# An antibody Fv against an HTH arsR-type domain

The target is an HTH arsR-type domain-containing protein from candidate-phyla bacteria: MKCTQKSDLESISNILTIVSQPNRLQIICLLNKGELCVCKITDALDLKQNLISHHLNLLKNIGLLNTRREGKNIFYSLDKATYKIFQKNIKNIFSL

The starting Fv is: VH: EVQLVESGGGLVKPGGSLKLSCAASGFTLSISIMSWVRQTPEKRLEWVAMIYILYNYIYYPDSVKGRFTISRDNAKNTLYLQMSSLRSEDTAMYYCARTGNFGAFDYWGQGTLVTVSS VL: DIQMTQSPASQSASLGESVTITCLASQTISRYLAWYQQKPGKSPQLLIYAANNLADGVPSRFSGSGSGTKFSFKISSLQAEDFVSYYCQQSENYPLTFGGGTKLEIK

Here is the predicted structure of the unmutated complex.
């Protein structure tokens, strides 16, 4: 990514907009320790499940989450490879 | 229905160039992680390029870095692999593949054969 | 680079038997391991992702296990169509790498 290219900045700007919402940040923080099912995320955030599912879909659509099925449950976890790419993009903007 | 269709393979002499295409349908290429994977005559599978357009991220293994260029045309929903300075060891069936959960390739095209021979 | 050592390279078995294929990673790959089936003249098809999760539409006679560095793939009650080639693949780190493959042959 070139920091001075407007098109490259537009992409990371859209991703940051998705990530910056406080409930989505809370979900990311919860998933740092490992995968969780939707029920555990709902309990931890004390929000309605349909709202949690909406936040999870937004994070998944930008590639930050993996899903897997175990029985009737769907488990979410952070996508390690995409997070490394995301961190690199942020580092480039802030010269870190 | 997800479909991936490769084209552009053929016979080329060492040092030559070839451009492969992968036409995608049933999903949006611009938000996907896409790769080129090749299978050698010895049946070994080798990953050779990836692109994640959403993050402006492209990666190549050392074996092809500097010789291969992955690109796409979002309007045509088509992925490309520009190959140059081709060598005999580049002879393979070339597949385009979509990355799904946990980095697994959940969809593959039928492949296009590239033969590098004098 | 992470090397994937797949064994055996070939295996003979009879219809109705069970077989197990192993992949060893040169360093931990957590659960970032996939298994593919490849029929002659066809492209690979995903069977298992995240070490033990069946892809959609894959019969339950296929299973996977393991984490870290050692992974197993099992086919129970072999059917005629199962006598083809199988590959593992790690996705923990770039470059993405595959095992050498296992050709399953009918006795």
């Amino acid at each position: 990514m070139k920091c001075t290219q407007k098109s490259d900045l537009e992409s990371i700007s859209n991703i940051l907009t998705i990530v910056s919402q406080p409930n989505r940040l809370q979900i990311i923080c919860l998933l740092n320790k490992g995968e969780l099912c939707v029920c555990k995320i709902t309990d931890a955030l004390d929000l309605k499940q349909n709202l949690i599912s909406h936040h999870l879909n937004l994070l998944k659509n930008i590639g930050l989450l993996n899903t897997r099925r175990e029985g009737k449950n769907i488990f979410y976890s952070l996508d390690k490879a995409t997070y490394k790419i995301f961190q690199k993009n942020i580092k480039n903007i802030f010269s870190l | 229905e997800v479909q991936l269709v490769e084209s552009g393979g053929g016979l080329v002499k060492p040092g030559g160039s070839l451009k492969l295409s992968c036409a995608a349908s049933g999903f949006t290429l611009s938000i996907s992680i896409m790769s080129w994977v090749r299978q050698t005559p010895e049946k070994r599978l080798e990953w050779v390029a990836m692109i994640y357009i959403l993050y402006n991220y492209i990666y190549y293994p050392d074996s092809v870095k500097g010789r291969f260029t992955i690109s796409r045309d979002n309007a045509k929903n088509t992925l490309y692999l520009q190959m140059s300075s081709l060598r005999s060891e580049d002879t393979a069936m070339y597949y385009c593949a979509r990355t799904g959960n946990f980095g697994a390739f959940d969809y593959w095209g039928q492949g296009t054969l590239v033969t590098v021979s004098s | 680079d992470i090397q994937m050592t797949q064994s055996p390279a070939s295996q003979s078995a009879s219809l109705g038997e069970s077989v197990t294929i192993t992949c060893l990673a040169s360093q931990t790959i957590s659960r970032y391991l996939a298994w593919y089936q490849q029929k002659p003249g066809k492209s690979p098809q995903l069977l298992i992702y995240a070490a033990n999760n069946l892809a959609d539409g894959v019969p339950s006679r296929f299973s996977g296990s393991g984490s870290g560095t050692k992974f197993s793939f099992k086919i129970s009650s072999l059917q005629a169509e199962d006598f083809v080639s199988y590959y593992c693949q790690q996705s923990e780190n770039y470059p993405l790498t595959f095992g050498g493959g296992t050709k399953l042959e009918i006795k």

## The site

Numbering runs sequentially along each chain. Every structure and binding outcome described here is computed, not measured.

Heavy-chain CDR-H2 sits on a largely hydrophobic, helical patch formed by target I15, I62, T82, I85 and F86. CDR-H3 meets a target strand at N66 and T67, while the light chain reaches target R68 and K80. Each variant is compared with the reference, the best design up to that point.

## Heavy-chain CDR-H2 and CDR-H3

The first variant is heavy-chain L54I/N101Q. L54 lies against target I15 and I62, with a backbone hydrogen bond to S11, and N101 hydrogen-bonds to target K60 and T67. The pair is predicted to impair binding severely, leaving no reliable pose. Glutamine may overshoot asparagine's partners, but this variant cannot separate the two mutations.

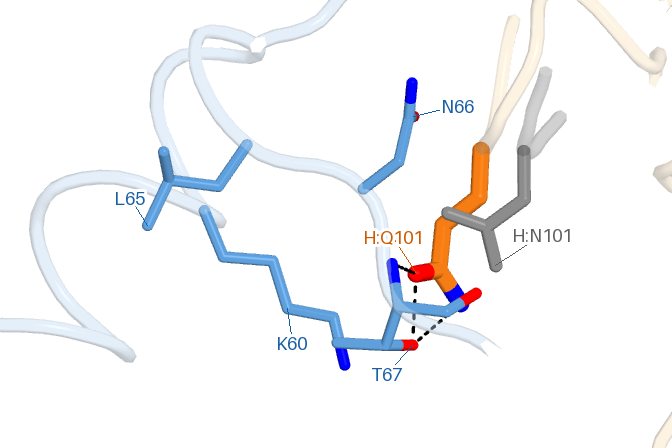
Heavy-chain N101Q near target K60 and T67, with the old side chain gray, the new one orange and target residues blue. In every panel, a dashed line is a polar contact in that particular model; a bond that most other predictions lack is treated as absent in the text.

Heavy-chain F102Y changes a residue that rests on target N66 and hydrogen-bonds to it through the backbone. It is predicted to be harmless, with no clear gain. Tyrosine keeps both interactions, touches target R68 and hydrogen-bonds to S77, perhaps only repaying the cost of desolvating its hydroxyl. The reference stays.

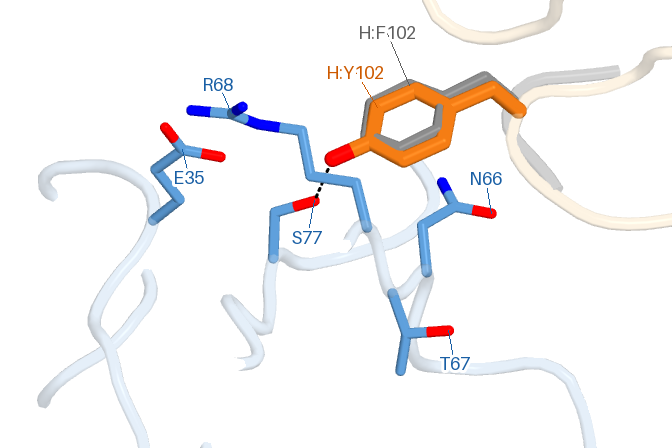
Heavy-chain F102Y among target N66, R68 and S77.

Heavy-chain N56G/F102Y combines that tyrosine with removal of the side chain lying against target D8. Predicted binding is about unchanged, and the reference stays. G56 only grazes target S11, Y102 also touches target T67, and the pose shifts. Heavy-chain Y55 gains target N14 but loses T82 and I85, so gains and losses may cancel.

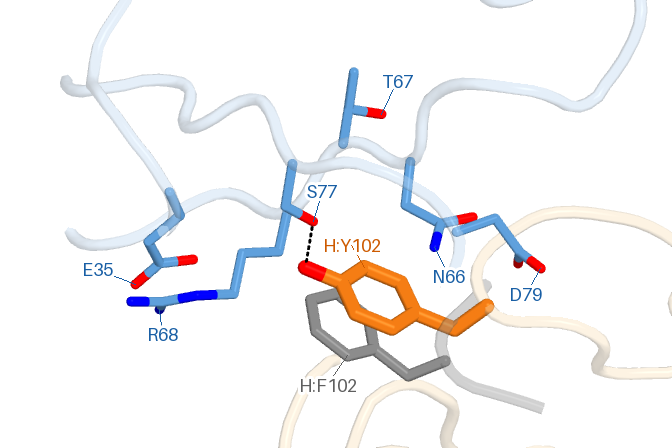
Heavy-chain F102Y beside target N66, T67, R68 and S77.

In heavy-chain L54I/Y55H, both mutations fall on the hydrophobic patch. L54 covers target I15 and I62, while Y55 contacts I15, T82, I85 and F86 and hydrogen-bonds to the I62 backbone. The variant is predicted to bind far worse, and no credible pose emerges. Smaller, more polar histidine probably fills the patch poorly, though L54I may contribute.

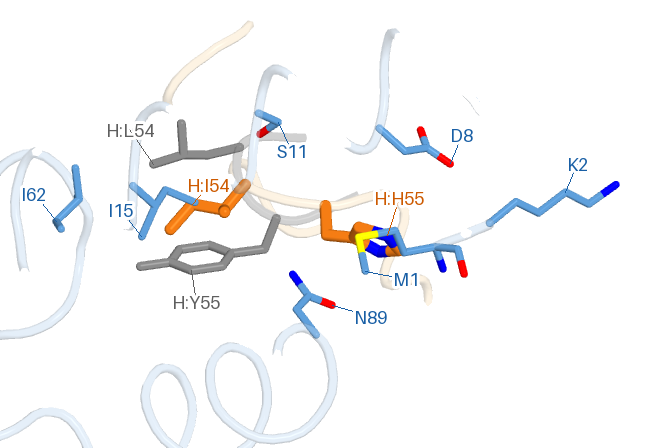
Heavy-chain L54I/Y55H near target S11, I15, I62 and N89.

## CDR-H3 and the target strand

Heavy-chain N101T replaces the amide that bonds to target K60 and to both the side chain and backbone of T67. This mutation alone is predicted to destabilize the complex greatly, with no dependable pose. Threonine is polar too, but its short, branched shape probably cannot reproduce those bonds.

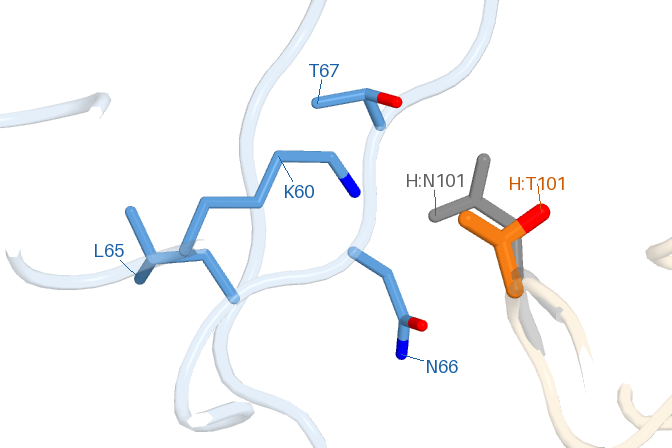
Heavy-chain N101T with target K60, N66 and T67.

Heavy-chain F102L swaps the ring on target N66 for an aliphatic side chain. The change is predicted to be very harmful, and the Fv finds no convincing placement. Since tyrosine is tolerated, the position seems to need a flat aromatic face beyond simple hydrophobicity.

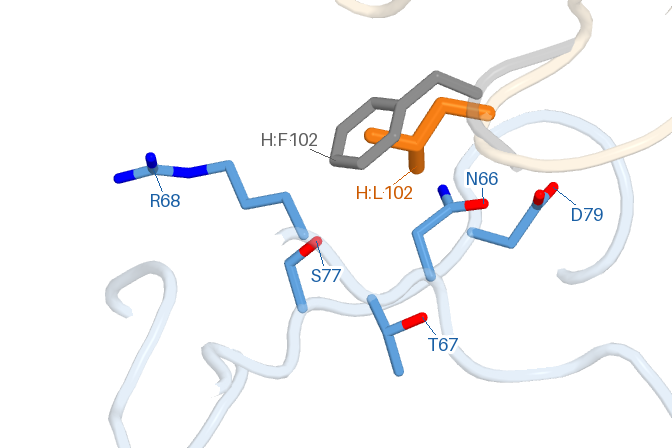
Heavy-chain F102L facing target N66 and R68.

The next variant pairs heavy-chain F102L, again at target N66, with light-chain N93G, whose asparagine only brushes target K84. It too is predicted to bind far worse and lacks a reliable pose. Losing the ring could explain this, and the glycine offers no rescue.

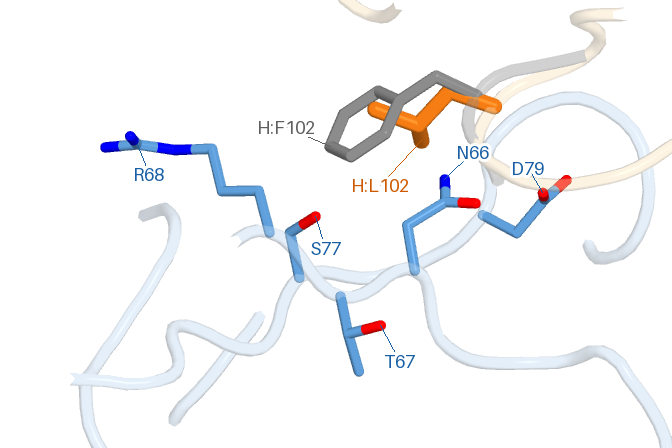
Heavy-chain F102L beside target N66, T67 and R68.

Heavy-chain F102S comes with light-chain N53E, altering the residues against target N66 and R68, respectively. Together they are predicted to impair binding greatly, and the pose becomes uncertain. Glutamate could in principle pair with R68, but the missing ring probably outweighs any such benefit.

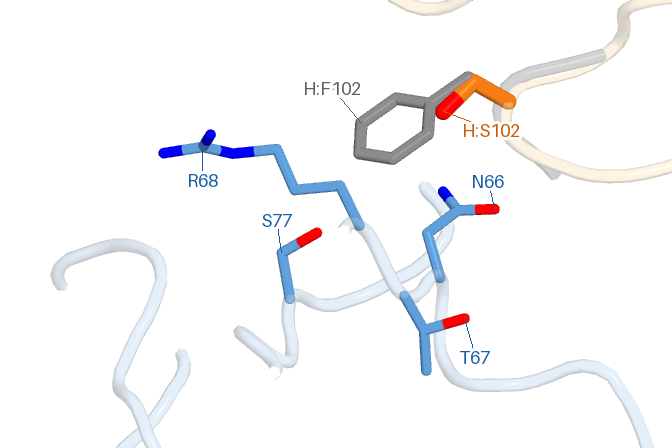
Heavy-chain F102S near target N66 and R68.

## The hydrophobic patch and neighboring strand

Heavy-chain S32A/Y55W changes a serine with no steady target contact and the tyrosine spanning target I15, T82, I85 and F86. The variant is predicted to improve binding and becomes the reference.

W55 keeps that packing and the bond to the target I62 backbone, and it also reaches L64. Its own backbone now bonds to target S11 instead of N89. Light-chain Y32 gains a bond to the target K80 backbone, while heavy-chain N101 loses target K60 and light-chain Y49 loses R68. The larger ring plausibly fills the patch better, although A32, still out of contact, could help indirectly.

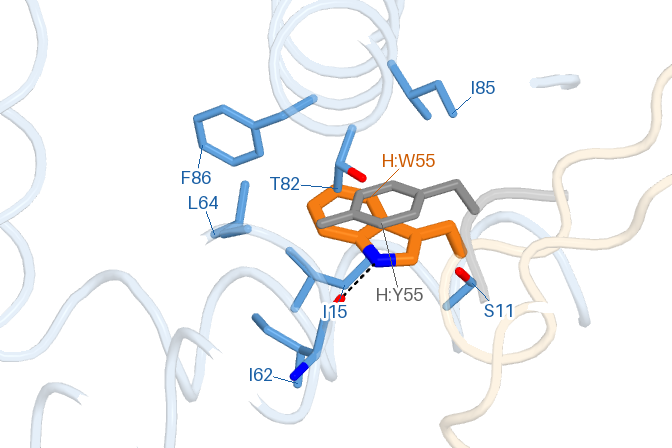
Heavy-chain Y55W amid target I15, I62, L64, T82, I85 and F86.

Heavy-chain N101Y puts a ring where asparagine still hydrogen-bonds to target T67 and its backbone. A strongly destabilized complex is predicted, without a trustworthy pose. With both threonine and tyrosine faring poorly, asparagine's particular size and bonding geometry seem to matter.

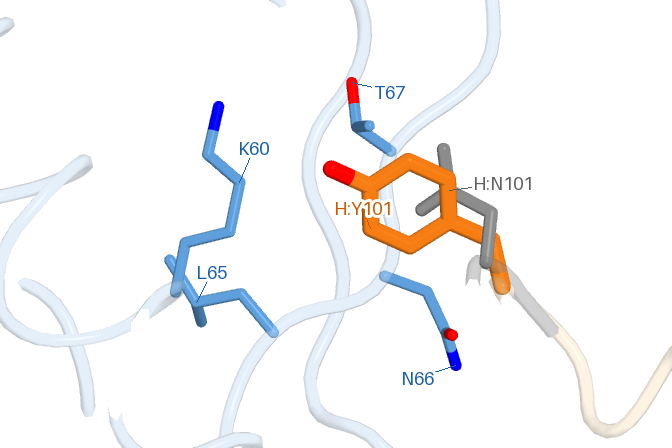
Heavy-chain N101Y next to target N66 and T67.

## The charged rim

Heavy-chain G103R adds a side chain where glycine makes no lasting target contact. It is predicted to be helpful and is carried forward. Arginine forms a salt bridge with target D79 and lies against A81, likely benefiting from a previously unpaired negative charge. Heavy-chain W55 also gains packing on target I62, while light-chain Y32 loses its K80 bond.

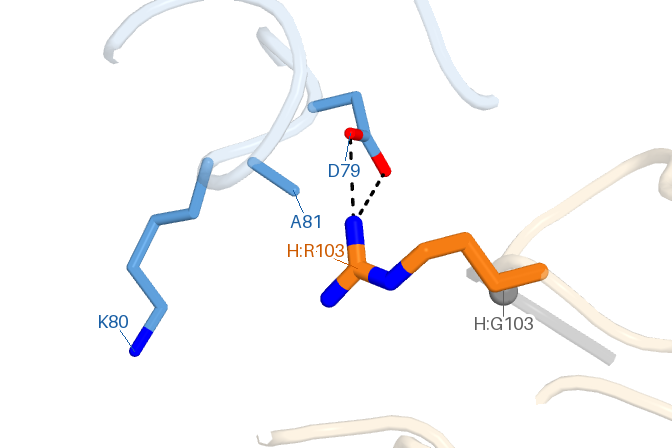
Heavy-chain G103R by target D79, K80 and A81.

In heavy-chain Y57E/R103K, the outgoing tyrosine touches target I85 and hydrogen-bonds to K88, and the arginine pairs with target D79. This variant is predicted to bind better and becomes the reference.

E57 keeps I85 and forms a salt bridge with K88. K103 retains D79 and trades the A81 contact for a hydrogen bond to target T82. Light-chain Y32 gains bonds to target D79 and the K80 backbone. Better charge matching is a likely reason, but neither mutation can be credited alone.

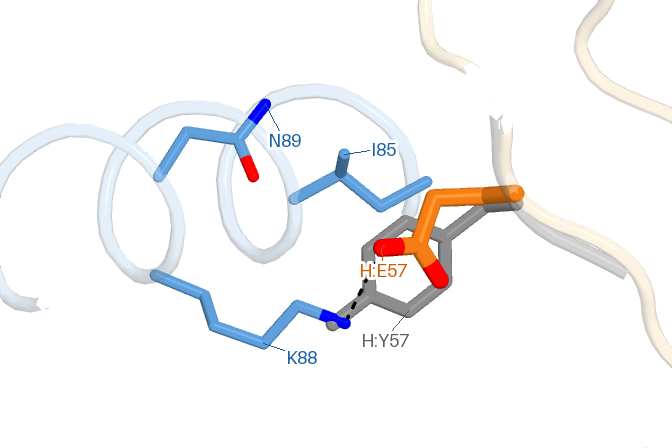
Heavy-chain Y57E near target I85 and K88.

Heavy-chain N101R with light-chain A50D replaces the asparagine bonded to the target T67 backbone and an alanine that skims target R68. The combination is predicted to be very harmful, yielding no reliable pose. Long, charged arginine probably cannot stand in for the compact amide, and aspartate's own effect is unknown.

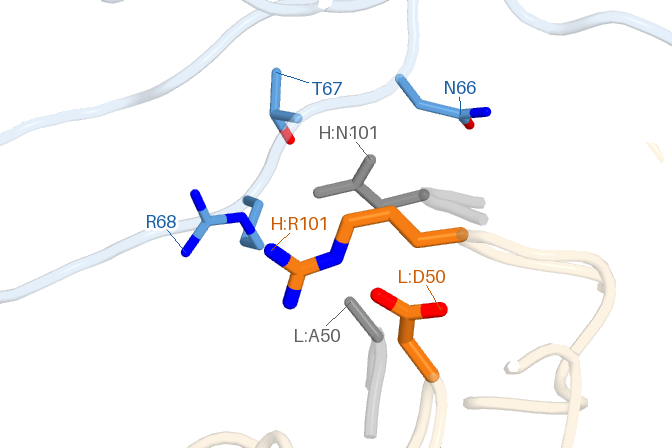
Heavy-chain N101R and light-chain A50D along target N66, T67 and R68.

## The edges of the patch and strand

Heavy-chain Y52L with light-chain Y49L removes two rings. The first rests on target T82 and I85, and the second only grazes target T67 and R69. Binding is predicted to be worse, so the reference stays.

L52 scarcely reaches its partners, and L49 has no steady contact. Light-chain N53 gains target R69, but light-chain Y32 loses its D79 bond and E92 its K80 salt bridge. Thinner packing at position 52 is a plausible cause, though either mutation could contribute.

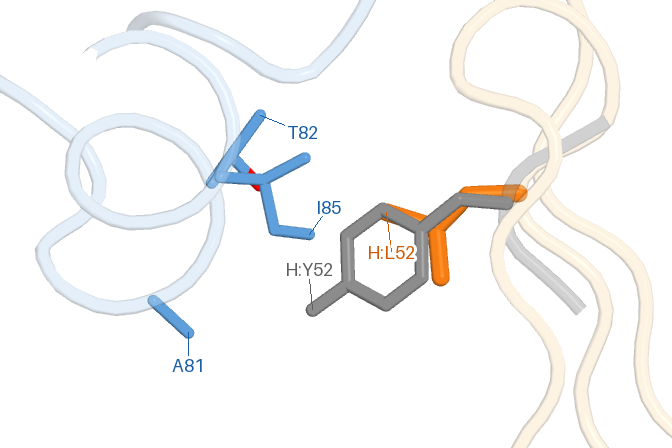
Heavy-chain Y52L opposite target T82 and I85.

Heavy-chain L54I/F102Y revisits the leucine on target I15 and I62 and the ring now on target N66 and R68. The pair is predicted to be harmless but no improvement, and it is not kept. Both residues preserve their contacts, I54 adds target N14, and light-chain E92 packs against target K80. This tolerance suggests that the earlier L54I losses came mainly from the accompanying mutations, although the reference has since changed.

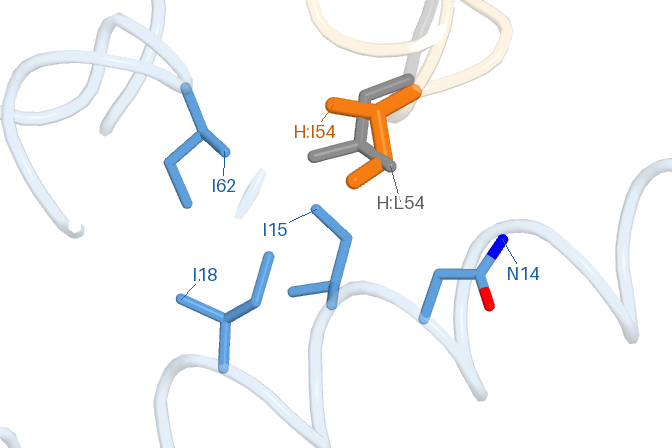
Heavy-chain L54I against target N14, I15 and I62.

## The whole interface

The best design carries heavy-chain S32A/Y55W/Y57E/G103K and an unchanged light chain. It is predicted to bind far better than the start, with a confidently modelled interface.

Its sequence is: VH: EVQLVESGGGLVKPGGSLKLSCAASGFTLSIAIMSWVRQTPEKRLEWVAMIYILWNEIYYPDSVKGRFTISRDNAKNTLYLQMSSLRSEDTAMYYCARTGNFKAFDYWGQGTLVTVSS VL: DIQMTQSPASQSASLGESVTITCLASQTISRYLAWYQQKPGKSPQLLIYAANNLADGVPSRFSGSGSGTKFSFKISSLQAEDFVSYYCQQSENYPLTFGGGTKLEIK

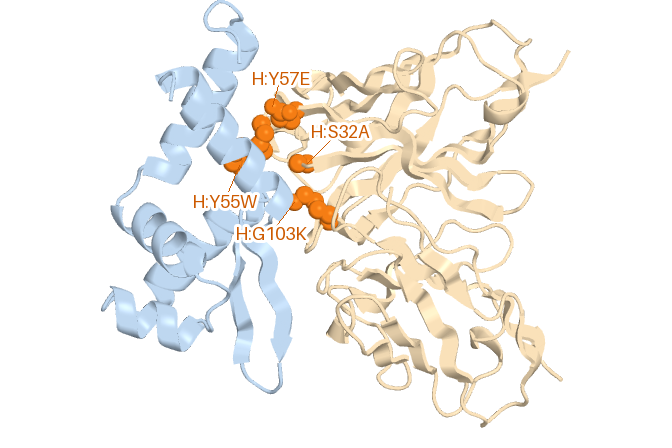
The final complex, with the target pale blue, the binder pale orange and side chains that differ from the start as orange spheres.

On the hydrophobic patch, the predictions favor a large aromatic at heavy-chain 55, with tryptophan in the best design. It is flanked by leucine or isoleucine at 54 and tyrosine at 52. Along the target strand, they favor asparagine at heavy-chain 101, bonded to T67, and phenylalanine or tyrosine at 102, against N66.

At the rim, they favor complementary charges: lysine or arginine at heavy-chain 103 for target D79, glutamate at heavy-chain 57 for K88, and the original light-chain E92 for K80. The changes to avoid are replacing heavy-chain N101, removing the ring at 102 and, on less direct evidence, shrinking the aromatics at 52 and 55.